The target is UPF0235 protein EYQ81_13020 from Alphaproteobacteria; the sequence shown may be a single domain of it.

Target sequence: MPTFQLPFTIRGDRVRVLVRVTPKASRIEVSGTELGADGRTYLKVRVTTASENGKANRAVIKLLAKLWGAEVTLISGATARLKALVISGDATSQLRHLQEWLKQHQTGAH

Starting binder, a nanobody: QVQLVESGGGLVQAEGSLRLSCLVSGDWSSAYFMGWYRQAPGKQREFVARITKGGILIYADSVRGRFTISKDNSKKTLYLQMGSLQPEDTAVYYCRLLNDGSYWGQGTQVTVSS

A model of the two together, with the target as the first chain:
Amino acid sequence: MPTFQLPFTIRGDRVRVLVRVTPKASRIEVSGTELGADGRTYLKVRVTTASENGKANRAVIKLLAKLWGAEVTLISGATARLKALVISGDATSQLRHLQEWLKQHQTGAH
Amino acid sequence: QVQLVESGGGLVQAEGSLRLSCLVSGDWSSAYFMGWYRQAPGKQREFVARITKGGILIYADSVRGRFTISKDNSKKTLYLQMGSLQPEDTAVYYCRLLNDGSYWGQGTQVTVSS
């Protein structure tokens, strides 16, 4: 069976989330996951804004905060499409919430 | 916009209970989440509990099983039922609402005597 990797990782008492951002997309959405060349799994996020002046960063943070009902903070990748975010709250409870959310948003092949 | 007023704090003996309330005036329905945070003297403000727009409840490990967050949409009020209180729960408790902005109440003091 294939090894499933999550874009969510406990780091200390917070949850770190890896995302790959596509700016200037036709709509704002989370569009699944992908395995990066570094062997890490990234959550794919599309936003309609340009990447300049931090617009894409703010759009990604707003989208995920709304989807997850959580405070989302950018910790790396401010000028890159591959970004790391952290989620406030208890790491164990938050990870469980995010894993369940991801299961509901994965599209099965048919 | 949004204003938050906490109430229900006070002095309670260890193992006691309190219920905190947070009355929200303004835009209640836009919240991504509402929650409770606390700050003990000399410490940074820490997360306690939150309820998401979708009704998911998230708790800090230190309060899980002892505290219950809930809300009443008709009264626009957020609650924190605190049970099995210990001296380390002593803090100022703050209500928070997050939408496109971040809003905090002024806090209510909870003091748990040993």

Every structure below, and every gain or loss in binding, is computed with a predictive model and not measured in the laboratory, so whether any of these designs truly binds is unknown.

### Step 1: I56->R

Once I56->R is introduced, the nanobody becomes a tighter binder, according to the prediction. Position 56 lies in CDR2 (residues are counted sequentially along each chain shown). In the starting design, I56 packs against the target's H97, a purely nonpolar side chain resting on a partly polar neighbour. R56 keeps that packing and adds a salt bridge with the target's E100. Elsewhere, the binder's R50 gains packing on the target's G69, while its R64 loses a hydrogen bond to the target's S93. The likely reason for the gain is charge: arginine offers a positive group to an acidic residue that isoleucine cannot engage. The mutation is carried forward, and the design with R56 becomes the reference.

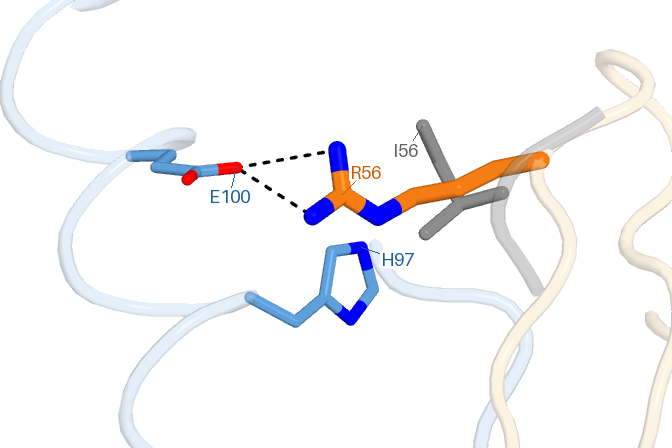
Close-up of I56->R with the target's H97 and E100; the old side chain is gray, the new one orange and the target's residues blue. Throughout, dashed lines are the polar contacts of just the one model drawn; the description keeps to bonds found in a majority of the models.

### Step 2: Y32->P

With Y32->P, the predicted hold of the binder on the target loosens greatly. Y32 belongs to CDR1, and in the reference its broad aromatic ring lies against the target's A65 and K66. For P32 the model settles on no reliable placement, so no new contacts can be read. Proline is smaller and has no aromatic ring, and it probably cannot cover the same surface. The reference stays as it was, with Y32.

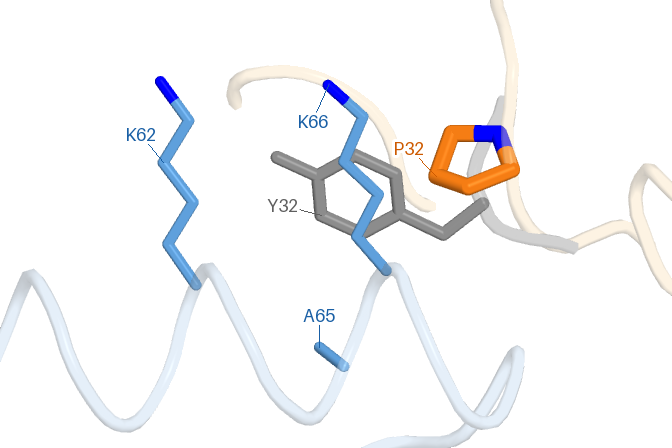
Close-up of Y32->P, the variant laid onto the earlier design's pose, with the target's K62, A65 and K66.

### Step 3: Y32->H

Variant Y32->H, scored against the target: a large predicted loss in affinity. The starting point is again Y32, packed on the target's A65 and K66. Histidine is also aromatic, but its ring is smaller and more polar than that of tyrosine. The model again finds no dependable arrangement for the complex, so the fate of the individual contacts is unknown. A plausible inference is that aromaticity alone does not suffice here and that the size of tyrosine matters too. The mutation is dropped.

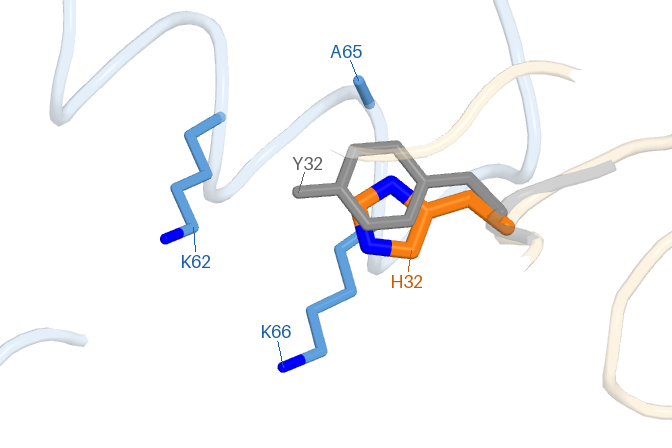
Close-up of Y32->H, the variant laid onto the earlier design's pose, with the target's K62, A65 and K66.

### Step 4: T52->P

If the binder is given T52->P, it will likely bind the target worse. T52, in CDR2, is a small polar residue that packs on the target's G69. P52 packs on the same glycine, and no other contact is seen to change. The contacts therefore do not explain the predicted loss. Proline does restrict the backbone of the loop that carries it, which may count against it, but nothing in the modelled interface confirms this. The reference keeps T52.

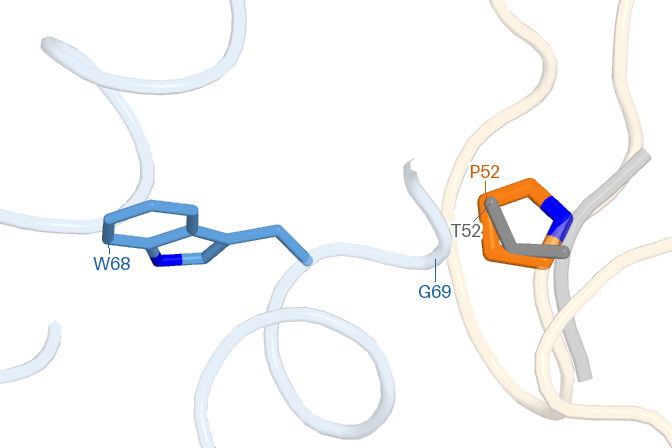
Close-up of T52->P with the target's W68 and G69.

### Step 5: F33->N

Under the F33->N variant, interaction with the target is predicted to be strongly disfavoured. F33 sits beside Y32 in CDR1, and in the reference it packs on the target's G69 and A70. This part of the target offers little side chain of its own, and a large nonpolar ring can cover it. Asparagine is small and polar, and no trustworthy pose emerges with N33 in place. The loss probably reflects the missing nonpolar bulk. The mutation is not kept.

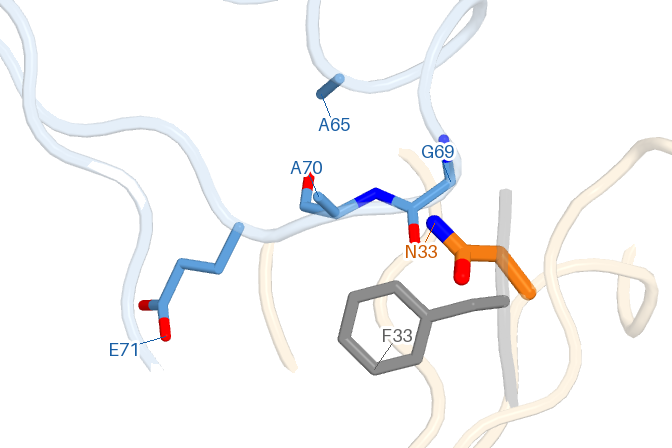
Close-up of F33->N, the variant laid onto the earlier design's pose, with the target's A65, G69, A70 and E71.

### Step 6: R56->P

Once R56->P is made, the binder is predicted to grip the target far more loosely than the reference does. This step returns to position 56 in CDR2, where R56 packs on the target's H97 and forms a salt bridge with its E100. Proline has no charge and a much shorter side chain, so it cannot replace that salt bridge. The model gives no confident account of where P56 ends up. Loss of the charged contact is a reasonable explanation, though an unconfirmed one. R56 remains in the reference.

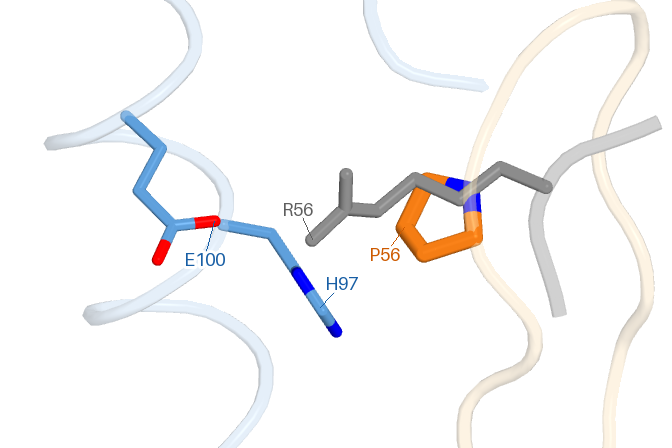
Close-up of R56->P with the target's H97 and E100.

### Step 7: R50->L

Once R50->L is introduced, the binder becomes a much weaker binder in the model's estimate. R50, in CDR2, is among the most engaged residues of the reference: its side chain hydrogen-bonds to the backbone of the target's G69 and to Q94, and it packs on G69 and A70. Leucine could offer nonpolar packing but has no group able to form hydrogen bonds. The pose with L50 is too uncertain to show what replaces these contacts. The loss of polar bonding is the likely cause. The reference is unchanged.

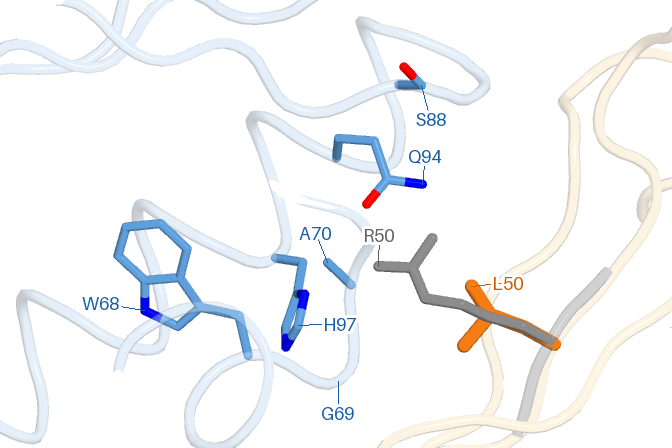
Close-up of R50->L, the variant laid onto the earlier design's pose, with the target's W68, G69, A70, S88, Q94 and H97.

### Step 8: D100->E

With D100->E, the predicted hold of the binder on the target is about unchanged. D100 lies in CDR3 and forms a salt bridge with the target's K62. E100 of the binder, one carbon longer, preserves the salt bridge and also packs on K62. Both side chains carry the same negative charge, which probably explains why the exchange makes so little difference. Without a predicted gain, the mutation is not adopted, and D100 stays.

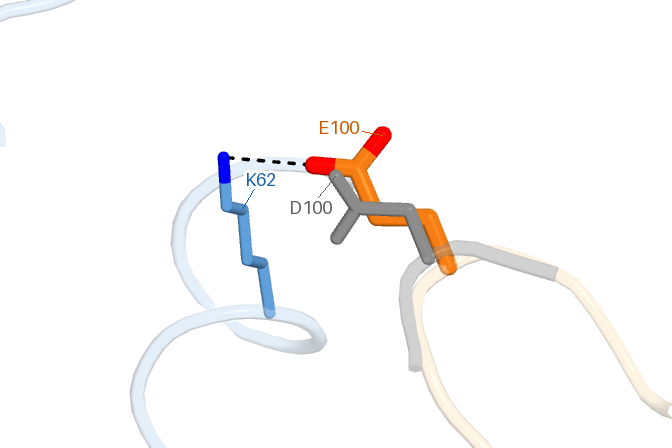
Close-up of D100->E with the target's K62.

### Step 9: L98->E

Variant L98->E, scored against the target: a large predicted loss in affinity. L98, also in CDR3, packs on the target's E71 in the reference. The mutation replaces a nonpolar side chain with an acidic one next to a residue that is itself acidic. No firm pose results, so a clash of charge cannot be observed directly, but repulsion between like charges is the natural inference. L98 is retained.

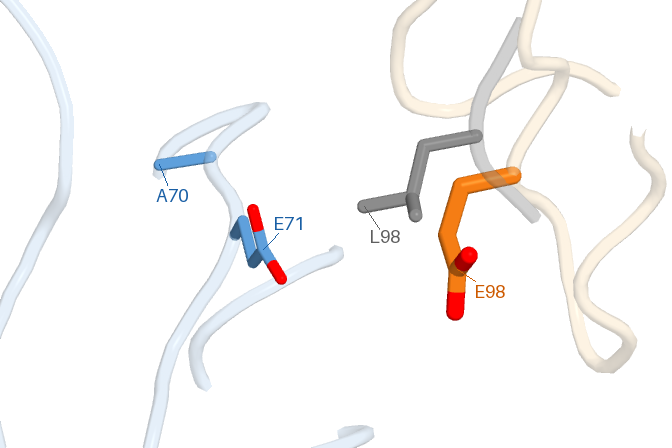
Close-up of L98->E with the target's A70 and E71.

### Step 10: L98->F

If the binder is given L98->F, it will likely bind the target better. The same CDR3 position now receives a larger, aromatic, still nonpolar side chain. F98 packs on the target's E71, as L98 does, while the binder's R50 loses its packing on the target's G69. The list of contacts shows no new partner that would account for the gain; the greater surface of the phenylalanine ring may contribute. The mutation is carried forward, and the reference now holds R56 and F98.

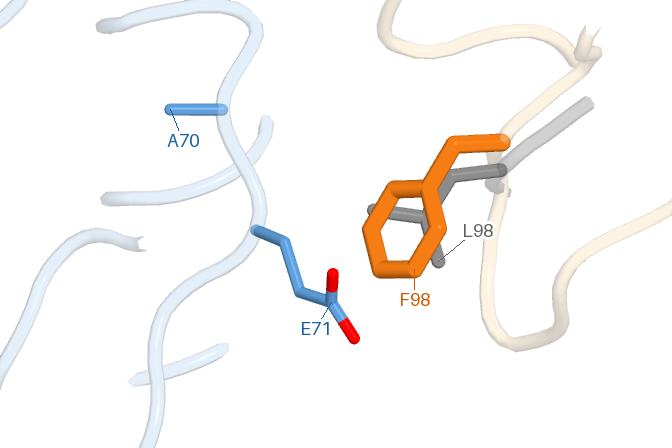
Close-up of L98->F with the target's A70 and E71.

### Step 11: R56->M

Under the R56->M variant, interaction with the target is predicted to be disfavoured. In the current reference, R56 packs on the target's H97 and hydrogen-bonds to its Q104. M56 still packs on H97, but the hydrogen bond disappears. Methionine is long and flexible, yet uncharged and nonpolar. The result suggests that length and packing do not make up for the polar, charged end of arginine. R56 stays in the reference.

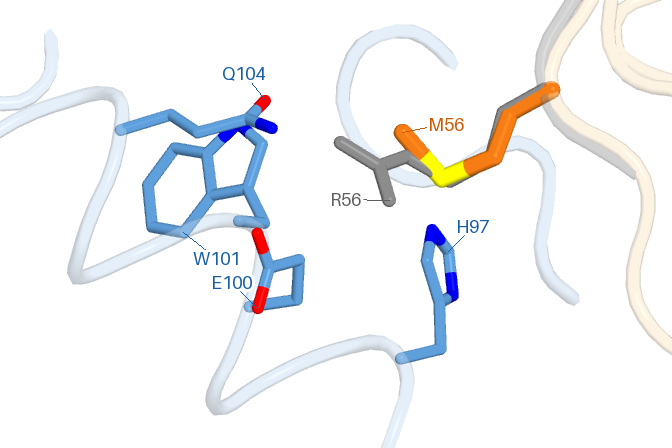
Close-up of R56->M with the target's H97, E100, W101 and Q104.

### Step 12: R50->F

Once R50->F is made, the binder is predicted to grip the target far more loosely than the reference does. R50 here hydrogen-bonds to the backbone of the target's G69 and to Q94, and packs on A70. Phenylalanine brings bulk and aromaticity but, like leucine at step 7, no means of hydrogen bonding through its side chain. The model again fails to place the variant with confidence. The likeliest reading is that this position depends on polar contacts that a nonpolar residue cannot supply. The mutation is rejected.

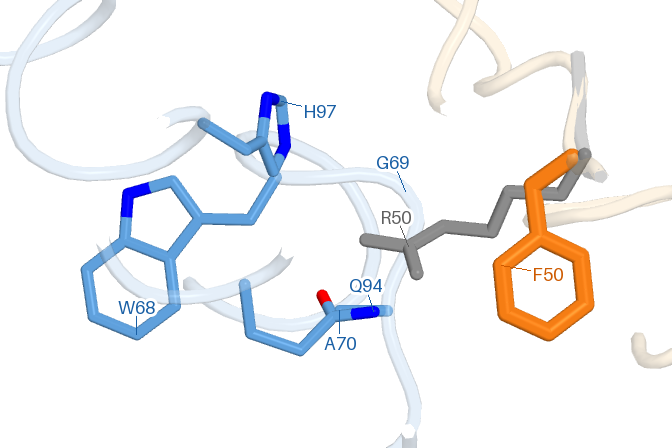
Close-up of R50->F, the variant laid onto the earlier design's pose, with the target's W68, G69, A70, Q94 and H97.

### Step 13: I58->F

Once I58->F is introduced, the binder becomes a much tighter binder, as modelled. I58, in CDR2, packs on the target's H97. F58 instead packs on the target's D90, S93 and Q94. The surroundings shift as well: the backbone of the binder's Y59 hydrogen-bonds to the target's D90, and the binder's R64 forms a salt bridge with the same residue. The binder's D61 no longer sits close to D90, which relieves a pairing of like charges, and R64 is no longer crowded by the binder's own R96. In exchange, D100 loses its salt bridge with the target's K62. The larger aromatic ring probably favours this rearranged contact around D90, although the share of each change cannot be separated. The mutation is carried forward, and the reference now holds R56, F98 and F58.

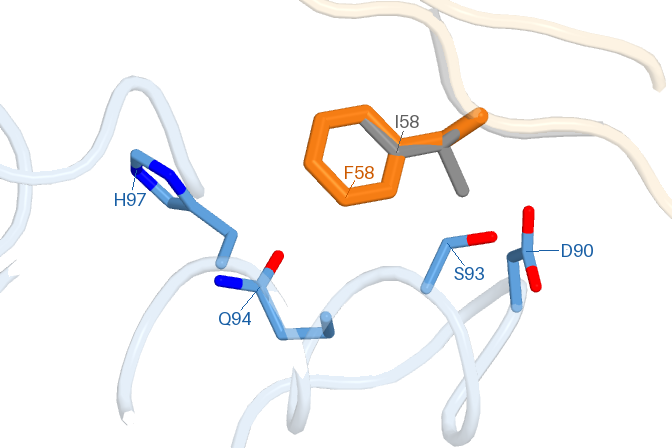
Close-up of I58->F, the old binder laid onto the new pose, with the target's D90, S93, Q94 and H97.

### Step 14: K53->R

With K53->R, the predicted hold of the binder on the target is about unchanged. K53 is a CDR2 residue with no steady contact to the target. R53 comes close to the target's K66, which places two positive charges near each other without any bond between them. Since the positive charge is present before and after the mutation, a small effect is unsurprising. K53 is kept.

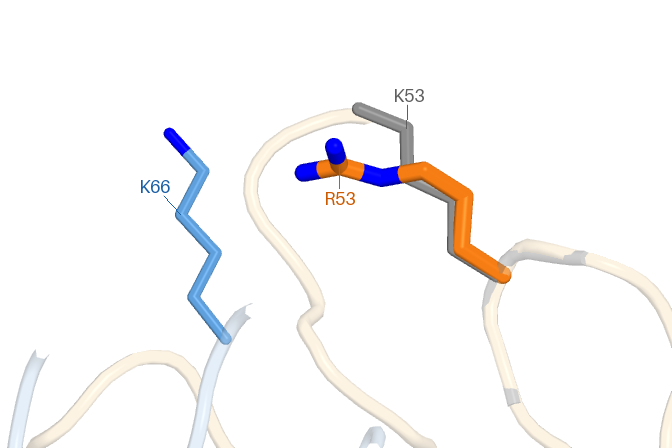
Close-up of K53->R with the target's K66.

### Step 15: D100->K

Variant D100->K, scored against the target: a large predicted loss in affinity. In the present reference, D100 packs on the target's K62, its earlier salt bridge no longer being seen. K100 reverses the charge and places a positive group close to the positive K62. The binder's R50 gains a hydrogen bond to the backbone of the target's S88, but this evidently does not compensate. Repulsion between like charges is the probable reason. The reference retains D100.

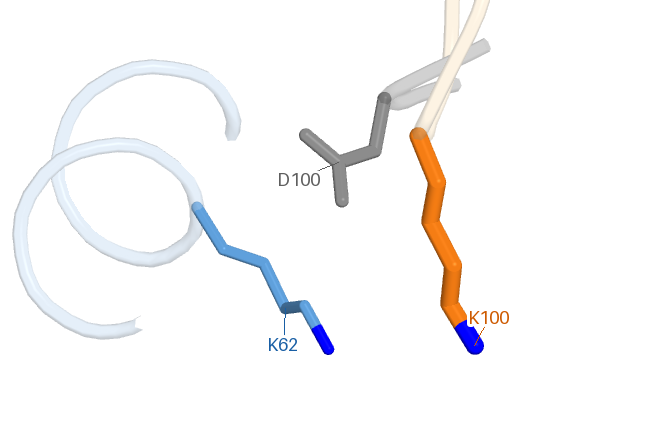
Close-up of D100->K with the target's K62.

### Step 16: D100->Y

If the binder is given D100->Y, it will likely bind the target much worse. The starting contact is again D100 packed on the target's K62. Tyrosine is far larger than aspartate and carries no negative charge to set against the lysine. The model proposes no reliable pose for Y100, so its bulk and its lack of charge cannot be told apart as causes. The mutation is discarded.

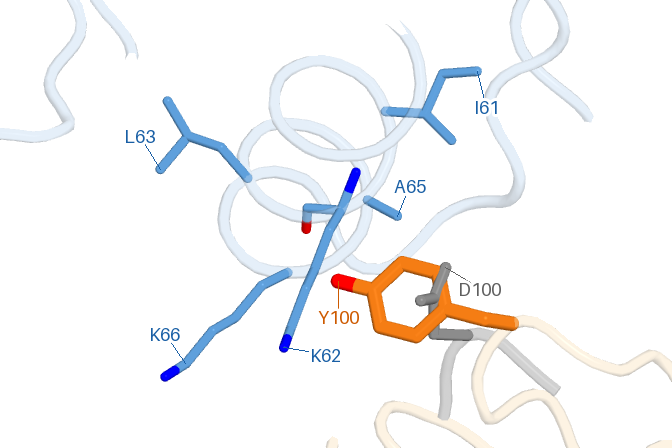
Close-up of D100->Y with the target's I61, K62, L63, A65 and K66.

### Step 17: F58->M

Under the F58->M variant, interaction with the target is predicted to be strongly disfavoured. F58 packs on the target's D90, S93 and Q94. Methionine is nonpolar and of fair size, but it has no aromatic ring. With M58 the complex is not confidently placed, and the contacts cannot be followed. Together with step 13, the result suggests that the flat ring of phenylalanine suits this position better than a flexible or branched nonpolar chain. F58 is kept.

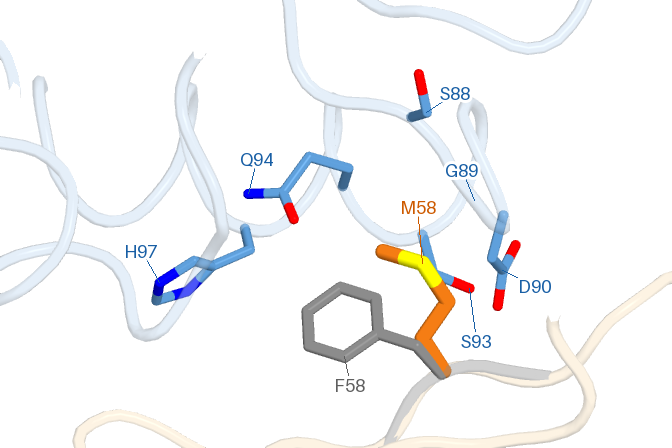
Close-up of F58->M, the variant laid onto the earlier design's pose, with the target's S88, G89, D90, S93, Q94 and H97.

### Step 18: T52->Q

Once T52->Q is made, the binder is predicted to grip the target far more loosely than the reference does. T52 merely packs on the target's G69. Q52 keeps that packing and adds side-chain hydrogen bonds to H97 and to the backbone of W68 and G69. Around it, however, the binder's F33 loses its packing on G69, and R50 exchanges its bond to the backbone of G69 for bonds to the backbone of S88 and G89, losing its packing on A70. The added bonds alone would suggest a gain, so the contacts do not settle the matter; the larger side chain may disturb its neighbours. T52 remains.

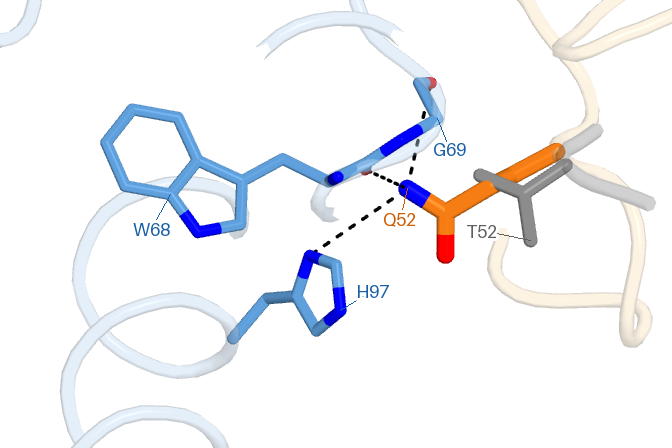
Close-up of T52->Q with the target's W68, G69 and H97.

### Step 19: K53->D

Once K53->D is introduced, the nanobody becomes, by prediction, neither a tighter nor a weaker binder to any clear degree. Neither K53 nor D53 makes a steady contact with the target. The mutation reverses the charge of the side chain, yet at this distance from the target that appears to matter little. The reference is left as it stands.

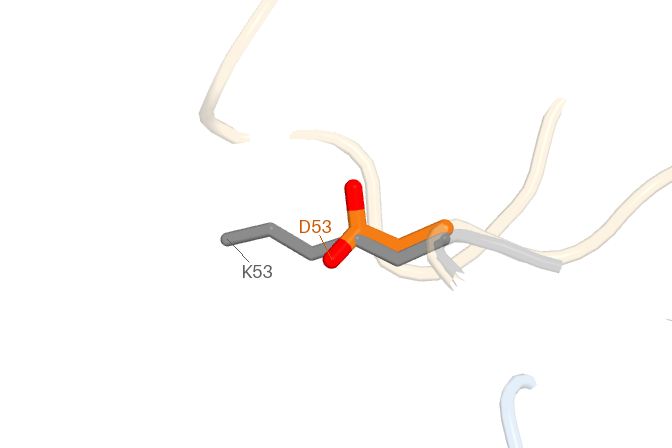
Close-up of K53->D, with no target residue close enough to be drawn.

### The final design

The best design is the one reached at step 13, which differs from the starting nanobody by I56->R, L98->F and I58->F. It is predicted to bind far better than the start.

Final binder: QVQLVESGGGLVQAEGSLRLSCLVSGDWSSAYFMGWYRQAPGKQREFVARITKGGRLFYADSVRGRFTISKDNSKKTLYLQMGSLQPEDTAVYYCRLFNDGSYWGQGTQVTVSS

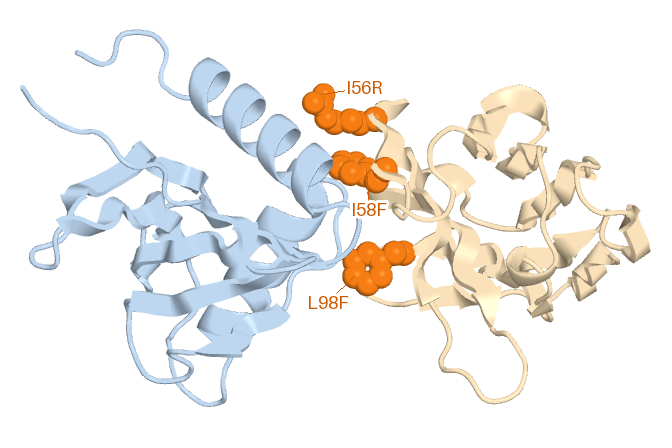
The whole final complex, with the target in pale blue, the binder in pale orange and the side chains that differ from the start as orange spheres.

### What this target favours in a binder

The predictions favour a large aromatic residue at position 58, where phenylalanine surpasses both isoleucine and methionine beside the target's D90, S93 and Q94. In CDR1, they favour tyrosine at 32, against A65 and K66, and phenylalanine at 33, against G69, A70 and E71; proline or histidine at 32 and asparagine at 33 are best avoided.

Position 50 calls for arginine, whose side chain hydrogen-bonds to the backbone of G69 and to Q94, and neither leucine nor phenylalanine replaces it. Position 56 likewise favours arginine, near H97 and the acidic E100, over isoleucine, methionine and proline. At position 98, beside E71, a nonpolar side chain is preferred, phenylalanine more than leucine, and an acidic one is to be avoided. At position 100, facing K62, an acidic residue is favoured: aspartate and glutamate score alike, while lysine and tyrosine are much worse.

Position 52 is best left as the small threonine, though the contacts do not show why proline and glutamine fall short. Position 53 tolerates either charge and offers little to gain. The binder's R64 and R96, which form salt bridges with the target's D90 and E71, appear useful in the final model, but no mutation tests them.